The target was a bacterial phosphoesterase, a member of a broad class of enzymes that cleave phosphate esters, and the binder was a nanobody of 115 residues. The site posed a mixed chemical problem. Target strands carrying L160, L162 and L164 offered a greasy surface, but charged residues (E127, E161, K163) were interleaved with it, and a helix beside it added E166 and K167. The loops around Q124 and P125 and from M144 to K147 exposed backbone groups as well as side chains. A binder therefore had to cover nonpolar surface without leaving polar groups unpaired. Structures and outcomes alike were computed, not measured; the effects described here are plausible predictions of a structural model that no experiment has tested.

Both chains are numbered sequentially from the first residue shown, so binder positions do not follow an antibody numbering scheme.

Target sequence: MKIAIVSDSHDNLATLEKAFSYLNKEGIKTVVHCGDVCAPGTLKEISRLFPGEIHLVFGNVDGDQYSMLKAREEGKLPNVKFYGDSGELDIDGRRIAFCHKPLPAQGLAASGKYDLVFYGHTHQPGEEKTGKCRLVNPGTLAGMFSKATFAVYDTKTDKLELKLVEKLQESKN

Starting nanobody: EVQLVESGGGLVQAGESLRLSCAASGSTSGIFAMGWYRQPPGKQREGVAAIYDGDSTEYAESVKGRFAISKANAKNTVYLQMNSLRPEDTAVYYCKVLVDMKHYWGQGTQVTVSS

The predicted pose of the binder on its target:
């Protein structure tokens, strides 16, 4: 199956709308969000825009985590799962970990327990290998100091593809 | 597996122009972004400009309006036109490309701007 990895949305609703519209058109049902949403209202909008499952860790500027957790308790975030500072998934036999900051992510990758580790924070998309583990940053949905990007991972082919949000609208030319 | 060849650096006087180029070779299919970083004397390396697949660009605030990034896709080459150069633009300039989620760096080319 295909899953999307996003991070560091920093309340950029326009970019979020474009990215999630693409995911919905592609039939993608799972998102991993590596943190820095940042407002509870933005998380509510993410939940509304994407009917599939959202797996979320907190980032360093997610300042009102209490309001986010309260919104979930009130049933306002039915498709959002909170993992605290780090999370784990097994999808089609792919062992996945995710967190926000690079140093914990490097530790997870070095553990030998995971096939992939996703992280954020630096806003710089890229992939490294630690042993057989793929250590991946999808970039930022903020689009402030770099163009907005996210990643799509296909568990069947093991392919990871970086998407540039501004290119998601079809060209007439 | 990507090799970067930089050229165009040198010594110029304030107010003059230079054009840097960087040609990428090797496994260059699927270039996502190409760009320039610089390291001024005694300072950390900083981003200067980037150009993405689809031709959108980014610039550091300090160079907006003076520098222009462009590319020749058929040659896998990125250019940095540097106009109205100032002494504070003195740095080693590095080409960087992002291909298949991997970052590749050039060796750097010196730009020196005298007052």
């Amino acid at each position: 199956m295909k899953i999307a990895i996003v991070s560091d949305s920093h309340d950029n609703l326009a970019t979020l709308e474009k990215a999630f519209s693409y995911l919905n058109k592609e039939g993608i049902k799972t998102v991993v969000h590596c943190g820095d949403v940042c407002a509870p209202g933005t998380l509510k909008e993410i939940s509304r825009l994407f009917p599939g499952e959202i797996h979320l860790v907190f980032g360093n500027v997610d300042g009102d985590q209490y309001s986010m957790l309260k919104a979930r308790e009130e049933g306002k975030l039915p498709n959002v799962k909170f993992y605290g500072d780090s999370g784990e998934l097994d999808i089609d036999g792919r062992r996945i970990a995710f967190c926000h900051k690079p140093l914990p992510a490097q530790g997870l990758a070095a553990s030998g327990k995971y096939d992939l580790v996703f992280y954020g924070h630096t806003h710089q998309p890229g992939e490294e290998k630690t042993g057989k583990c793929r250590l991946v940053n999808p970039g930022t949905l903020a689009g402030m100091f770099s163009k907005a990007t996210f990643a799509v991972y296909d568990t069947k082919t093991d392919k990871l593809e970086l998407k540039l949000v501004e290119k998601l609208q079809e060209s007439k030319n | 597996e990507v090799q970067l060849v930089e050229s165009g650096g040198g010594l110029v006087q304030a107010g003059e122009s230079l054009r840097l180029s960087c040609a990428a070779s090797g496994s260059t299919s699927g270039i996502f972004a190409m760009g320039w970083y610089r390291q001024p004397p005694g300072k950390q390396r900083e981003g200067v400009a980037a150009i993405y697949d689809g031709d959108s660009t980014e610039y550091a605030e300090s160079v907006k309006g003076r520098f222009a990034i462009s590319k020749a896709n058929a040659k896998n080459t990125v250019y940095l036109q540097m106009n109205s150069l100032r002494p504070e633009d003195t740095a080693v300039y590095y080409c960087k490309v992002l291909v298949d989620m991997k970052h590749y760096w050039g060796q750097g080319t010196q730009v020196t701007v005298s007052s």

The model did not settle on a reliable placement for the starting nanobody, so its own contacts could not be read at first. Each design below was compared with the incumbent, the best design up to that point.

### Design 1: E58Q

Position 58 lies in CDR2 of the binder. The replacement exchanged the acidic E58 for the neutral amide Q58, of similar size; what E58 touched was not yet known. On a quick pass, E58Q was predicted to be binding-neutral, and the incumbent was retained. Q58 was modelled with hydrogen bonds to the backbone of target F145 and K147 and rested against S146. These contacts suggested a polar neighbourhood, but did not explain why the swap brought no gain.

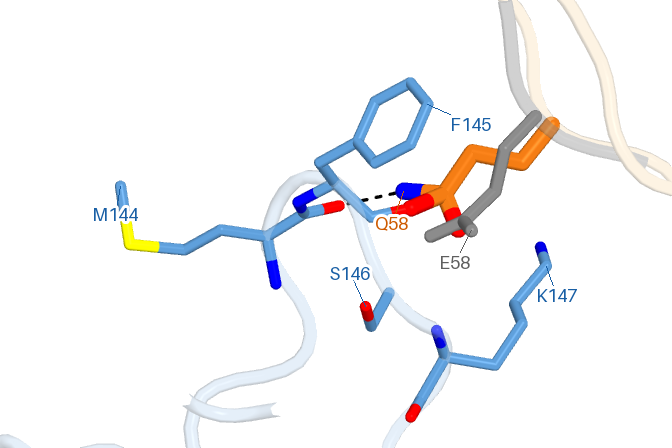
Close-up of E58Q, with the old side chain in gray, the new one in orange and target residues M144, F145, S146 and K147 in blue. In every panel, a dashed line is a polar contact in that particular model; the text follows the consensus of the predictions, so the two can differ.

### Design 2: G54S

G54, also in CDR2, was replaced by serine, which added a small hydroxyl-bearing side chain to a position that had none. The contacts of G54 were likewise unknown. The replacement was predicted to make the binder neither tighter nor looser than the incumbent, which stayed unchanged. S54 had no dependable placement either, so the contacts offered no explanation.

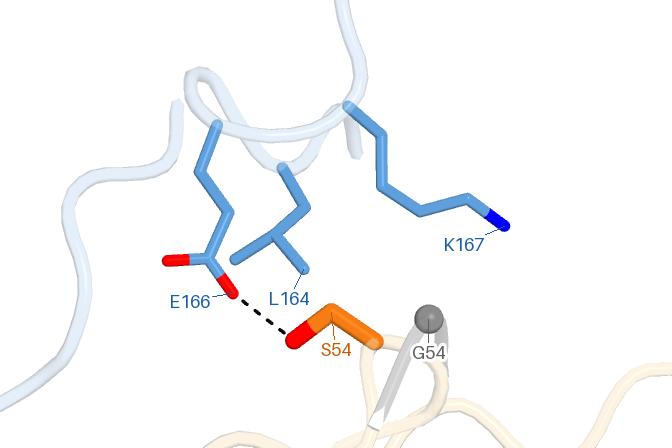
Close-up of G54S, with target residues L164, E166 and K167.

### Design 3: E58R

Here E58 of the incumbent was replaced by arginine, reversing the charge and lengthening the side chain. With E58R engineered into the binder, the target was predicted to find it a looser partner, and the replacement was dropped. No reliable contacts were modelled for R58. If the side chain lay near target K147, as Q58 had, repulsion between two positive charges may have contributed.

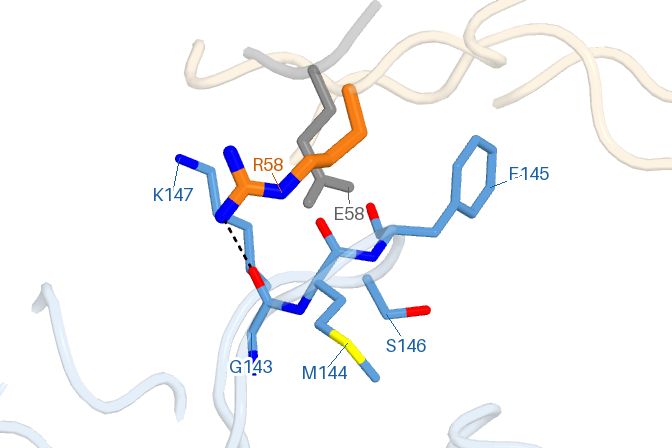
Close-up of E58R, with target residues G143, M144, F145, S146 and K147.

### Design 4: H103N

H103 sits in CDR3, and its contacts in the incumbent were unresolved. The replacement put the smaller amide side chain of asparagine in place of the imidazole ring. In this binder, H103N was predicted to improve binding, and it was carried forward into a new incumbent. N103 was modelled with a hydrogen bond to the backbone of target P125. A compact polar side chain probably suited that exposed backbone, although the old contacts were not available for comparison.

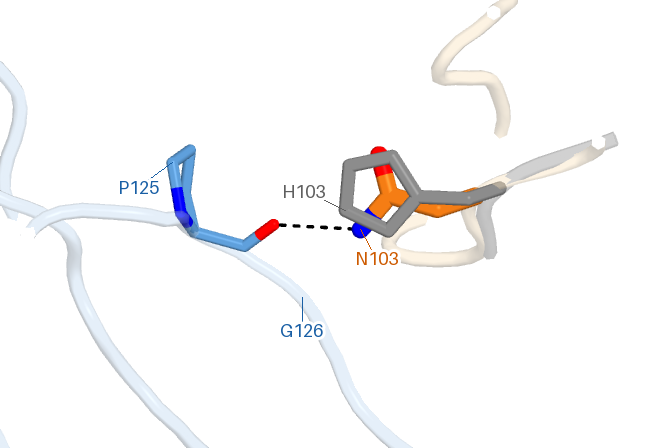
Close-up of H103N, with target residues P125 and G126.

### Design 5: Y52H

With N103 in place, contacts of the incumbent could be read. Y52 in CDR2 made a hydrogen bond to the backbone of target K147 and lay against K147 and L164. It was replaced by histidine, a smaller and more polar ring. Assessed for binding to the target, the Y52H variant was predicted to bind less strongly than the incumbent, and Y52 was kept. No dependable contacts remained for H52. The likely reason was the loss of tyrosine's larger aromatic surface together with its hydrogen bond.

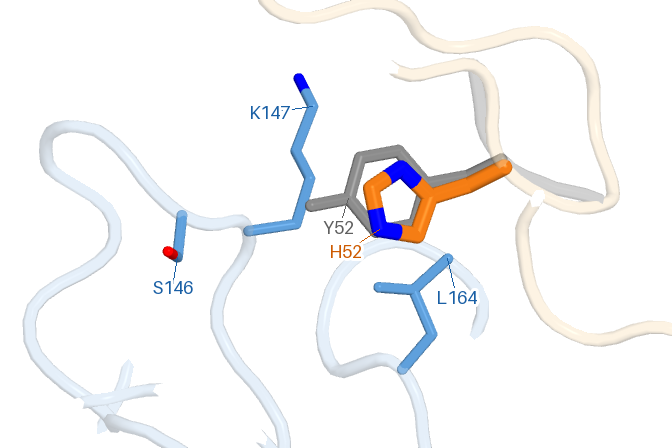
Close-up of Y52H, with target residues S146, K147 and L164.

### Design 6: K96S

K96, at the start of CDR3, made a hydrogen bond to target Q124. Serine, much shorter and uncharged, took its place. Predicted binding after K96S was worse than that of the incumbent, so K96 stayed. S96 showed no dependable contact, and its short side chain probably could not replace the reach of lysine towards Q124.

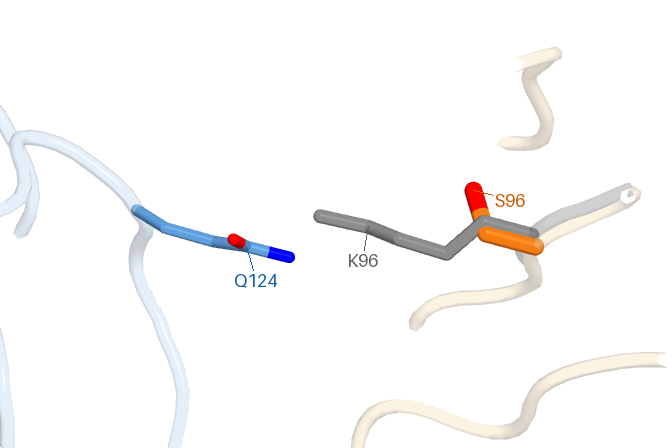
Close-up of K96S, with target residue Q124.

### Design 7: F32Y

F32 in CDR1 lay against target T149, L162 and L164. The replacement by tyrosine kept the aromatic ring and added a hydroxyl group. A quick pass on F32Y predicted that it would hurt binding, and by a large margin; F32 was retained. The contacts of Y32 could not be placed reliably. The added polar group was probably poorly tolerated against a largely nonpolar surface.

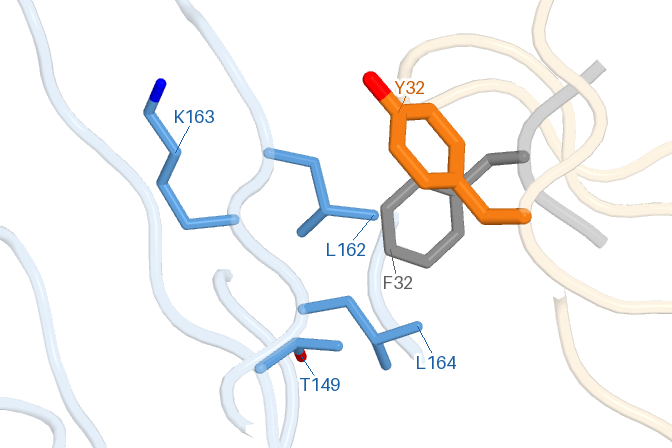
Close-up of F32Y, with target residues T149, L162, K163 and L164.

### Design 8: E58D

In the incumbent, E58 now had readable contacts: it lay against target F145, S146 and K147 and formed hydrogen bonds to the backbone of S146 and K147. Aspartate kept the negative charge on a shorter side chain. E58D was predicted to leave the binder neither tighter nor looser than the incumbent, which did not change. D58 touched the same three residues, kept the hydrogen bond to the backbone of K147 and formed a salt bridge with K147, but lost the bond to S146. The gain and the loss may have offset each other.

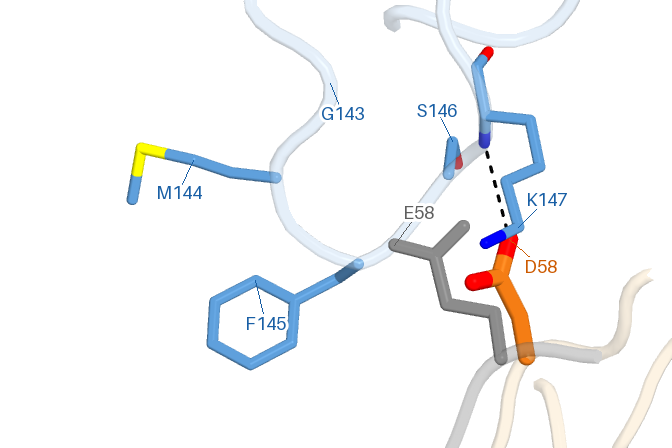
Close-up of E58D, with target residues G143, M144, F145, S146 and K147.

### Design 9: E58T

The same E58, with its contacts to F145, S146 and K147, was replaced by threonine, which is small, uncharged and partly nonpolar. With E58T engineered in, the target was predicted to find the binder a much tighter partner, and T58 joined N103 in the new incumbent. T58 itself touched only F145, against which it rested while hydrogen bonding to its backbone. Elsewhere, the backbone of binder T57 gained a hydrogen bond to K147, and binder M101 came to lie against target L160. Fewer direct contacts thus accompanied a better prediction; the small side chain may have allowed a closer fit around it.

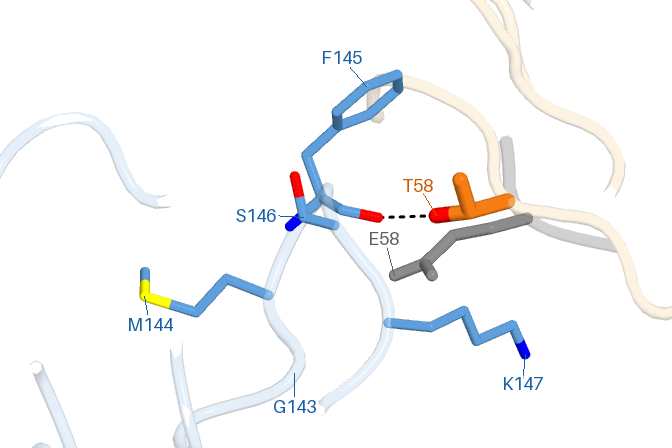
Close-up of E58T, with target residues G143, M144, F145, S146 and K147.

### Design 10: M101N

M101 in CDR3 lay against target G126, E127, L160 and L162, and its backbone was hydrogen bonded to the backbone of E127. Asparagine exchanged this flexible nonpolar side chain for a shorter polar one. In this binder, M101N was predicted to strengthen binding, and it was carried forward alongside N103 and T58. N101 kept the backbone pairing, added side-chain hydrogen bonds to E127 and to the backbone of L160, and still lay against E127 and L162. Binder L98 also gained contact with L162. The new hydrogen bonds probably outweighed the lost nonpolar contact.

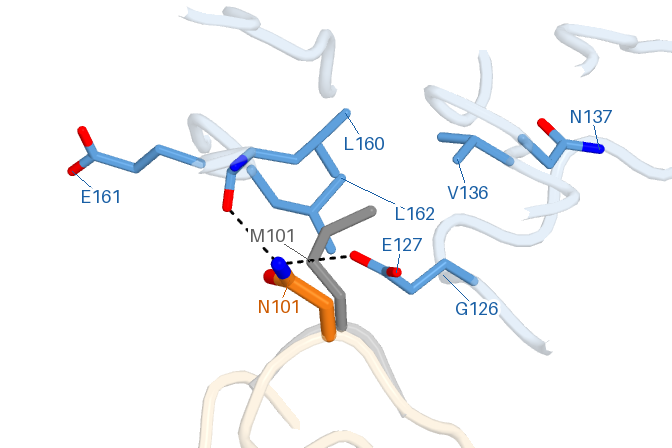
Close-up of M101N, with target residues G126, E127, V136, N137, L160, E161 and L162.

### Design 11: T58N

T58 of the incumbent lay against target F145 and hydrogen bonded to its backbone. It was replaced by asparagine, similar in size but more polar. The T58N variant, assessed for binding to the target, was predicted to bind less strongly than the incumbent, and T58 stayed. N58 kept both contacts with F145 and added one with K147, but the hydrogen bond from the backbone of T57 to K147 disappeared. Threonine's methyl group may have suited F145 better than a second polar group did.

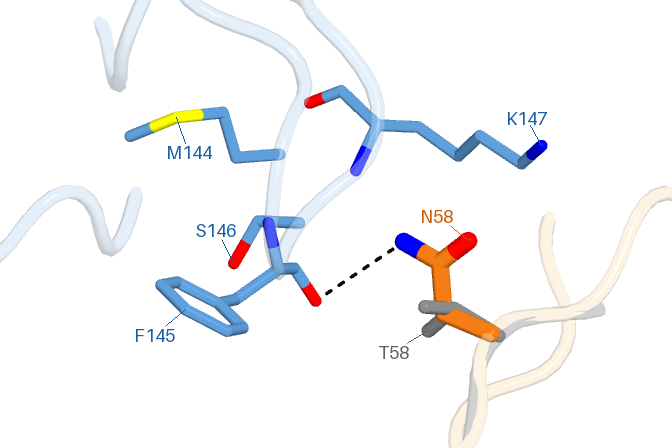
Close-up of T58N, with target residues M144, F145, S146 and K147.

### Design 12: G30N

G30 in CDR1 made no steady contact with the target. Asparagine gave the position a polar side chain. Predicted binding after G30N was on par with that of the incumbent, which was left as it was. N30 made no steady contact either, consistent with a position lying outside the interface.

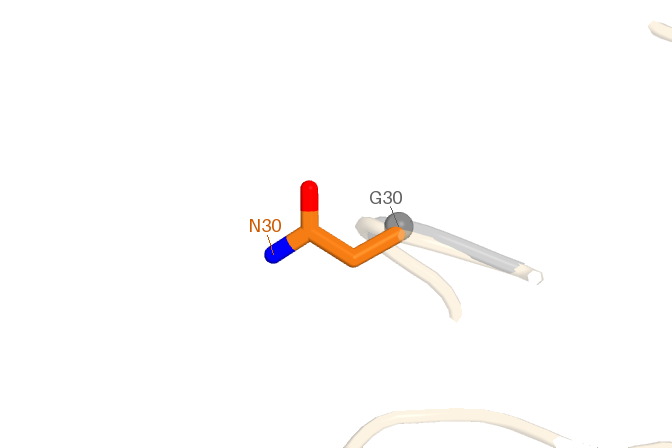
Close-up of G30N, where no target residue lies close enough to be drawn.

### Design 13: N101W

N101 held its backbone pairing with target E127, side-chain hydrogen bonds to E127 and to the backbone of L160, and contact with E127 and L162. Tryptophan replaced it with a large aromatic side chain. A quick pass on N101W predicted a binding-neutral change, and N101 was kept. W101 spread over G126, E127, V136, P138, A151, L160, E161 and L162, keeping the backbone pairing and the bond to the backbone of L160. It lost the side-chain bond to E127, and L98 lost its contact with L162. The broad nonpolar contact probably compensated for these losses without exceeding them.

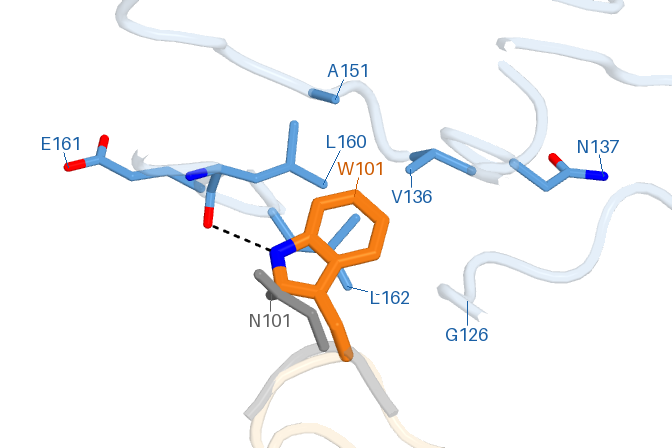
Close-up of N101W, with target residues G126, V136, N137, A151, L160, E161 and L162.

### Design 14: N101K

The same N101, with the same contacts, was replaced by lysine, which is long and positively charged. N101K was predicted to make a looser binder than the incumbent, and it was not kept. K101 retained the backbone pairing with E127 and lay against E127, L160 and L162, but both side-chain hydrogen bonds were gone, as was the contact between L98 and L162. No salt bridge to E127 appeared, so the opposite charge probably did not repay the lost bonds.

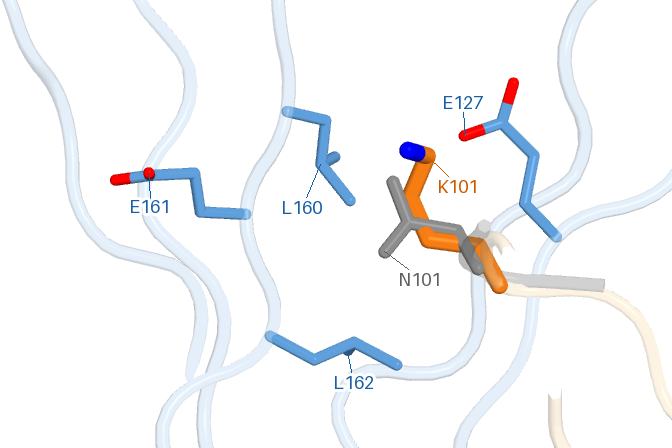
Close-up of N101K, with target residues E127, L160, E161 and L162.

### Design 15: L98R

L98 in CDR3 lay against target P125 and L162. Arginine replaced this nonpolar side chain with a longer, charged one. If L98R were engineered into the binder, the target was predicted to find it a much looser partner, so L98 remained. R98 had no reliable placement. A charged group was probably ill suited to the nonpolar surface that leucine had covered.

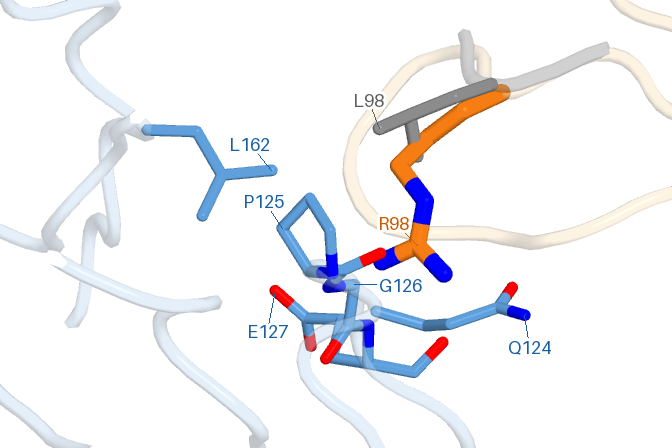
Close-up of L98R, laid onto the earlier design's pose, with target residues Q124, P125, G126, E127 and L162.

### Design 16: N101Y

N101 was replaced once more, this time by tyrosine, which combines an aromatic ring with a hydroxyl group. In this binder, N101Y was predicted to reduce binding severely, and N101 was retained. Y101 lay against target G126, E127, V136, L160 and L162 and kept the backbone pairing with E127. It lost both side-chain hydrogen bonds, and L98 again lost L162. Unlike W101, it did not keep the bond to the backbone of L160, which may partly explain the gap between the two aromatic residues.

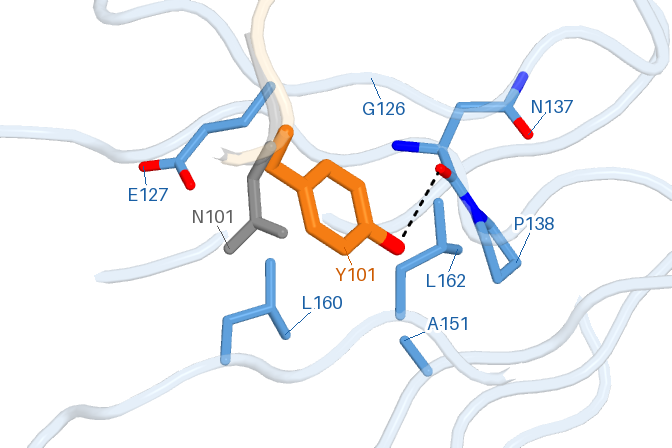
Close-up of N101Y, with target residues G126, E127, N137, P138, A151, L160 and L162.

### Design 17: F32S

F32 now lay against target T149, L162, K163 and L164. Serine removed the ring and left a small polar side chain. Assessed for binding to the target, the F32S variant was predicted to bind far less strongly than the incumbent, and F32 was kept. S32 had no dependable contacts, and it was probably too small and too polar to cover the surface the ring had occupied.

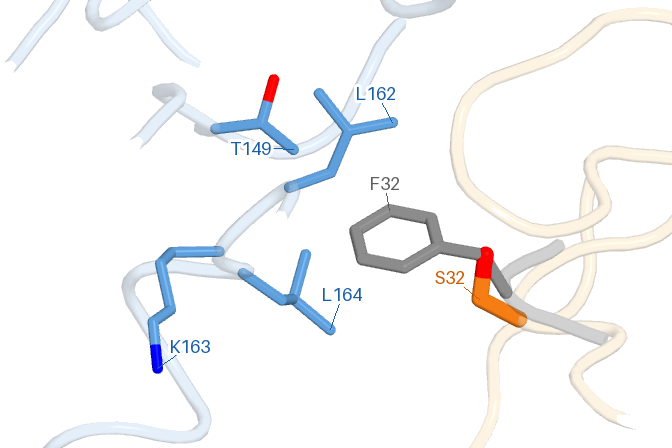
Close-up of F32S, laid onto the earlier design's pose, with target residues T149, L162, K163 and L164.

### The final design and what the site favored

The best design overall was the incumbent left after F32S, carrying H103N, E58T and M101N. It was predicted to bind far better than the starting nanobody, and its modelled placement was confident.

Final nanobody: EVQLVESGGGLVQAGESLRLSCAASGSTSGIFAMGWYRQPPGKQREGVAAIYDGDSTTYAESVKGRFAISKANAKNTVYLQMNSLRPEDTAVYYCKVLVDNKNYWGQGTQVTVSS

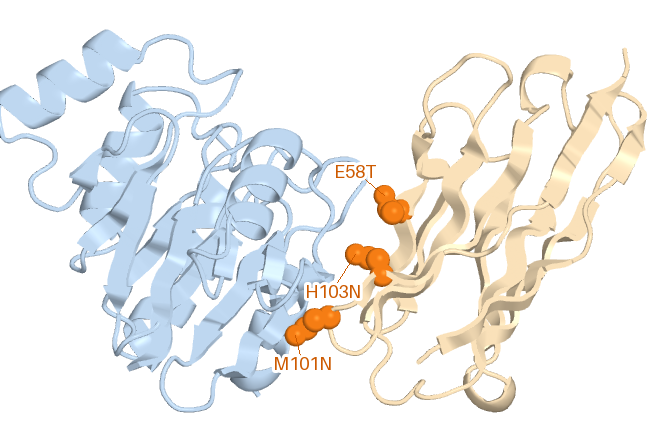
The whole final complex, with the target in pale blue, the binder in pale orange and the side chains that differ from the start as orange spheres.

The predictions favored a nonpolar centre framed by specific hydrogen bonds. At position 32 they favored phenylalanine against T149, L162, K163 and L164: neither a hydroxylated ring nor a small polar side chain was an acceptable substitute. Position 98 called for a nonpolar side chain against P125 and L162, and arginine was strongly disfavored there. At position 52, tyrosine served both L164 and the backbone of K147, whereas histidine did not.

Around this centre, polar groups had to match their neighbours. K96 was favored for its reach to Q124, and N103 for its bond to the backbone of P125. Position 101 favored asparagine, which bonded to E127 and to the backbone of L160. Tryptophan held level by keeping the latter bond and adding broad contact, while lysine and tyrosine lost both bonds and fared worse. Position 58 favored small, partly nonpolar threonine beside F145. Glutamine and aspartate gave no gain over glutamate, arginine was worse than glutamate, and asparagine was worse than threonine.

D53, paired with K167, S56, bonded to E166, and Y37, resting against F145, also appeared in the final interface, but no replacement tested them. Changes at positions 30 and 54 made no predicted difference. For this target, the predictions advised against placing charge or extra polarity on the leucine surface, and against judging a replacement by the number of its contacts alone.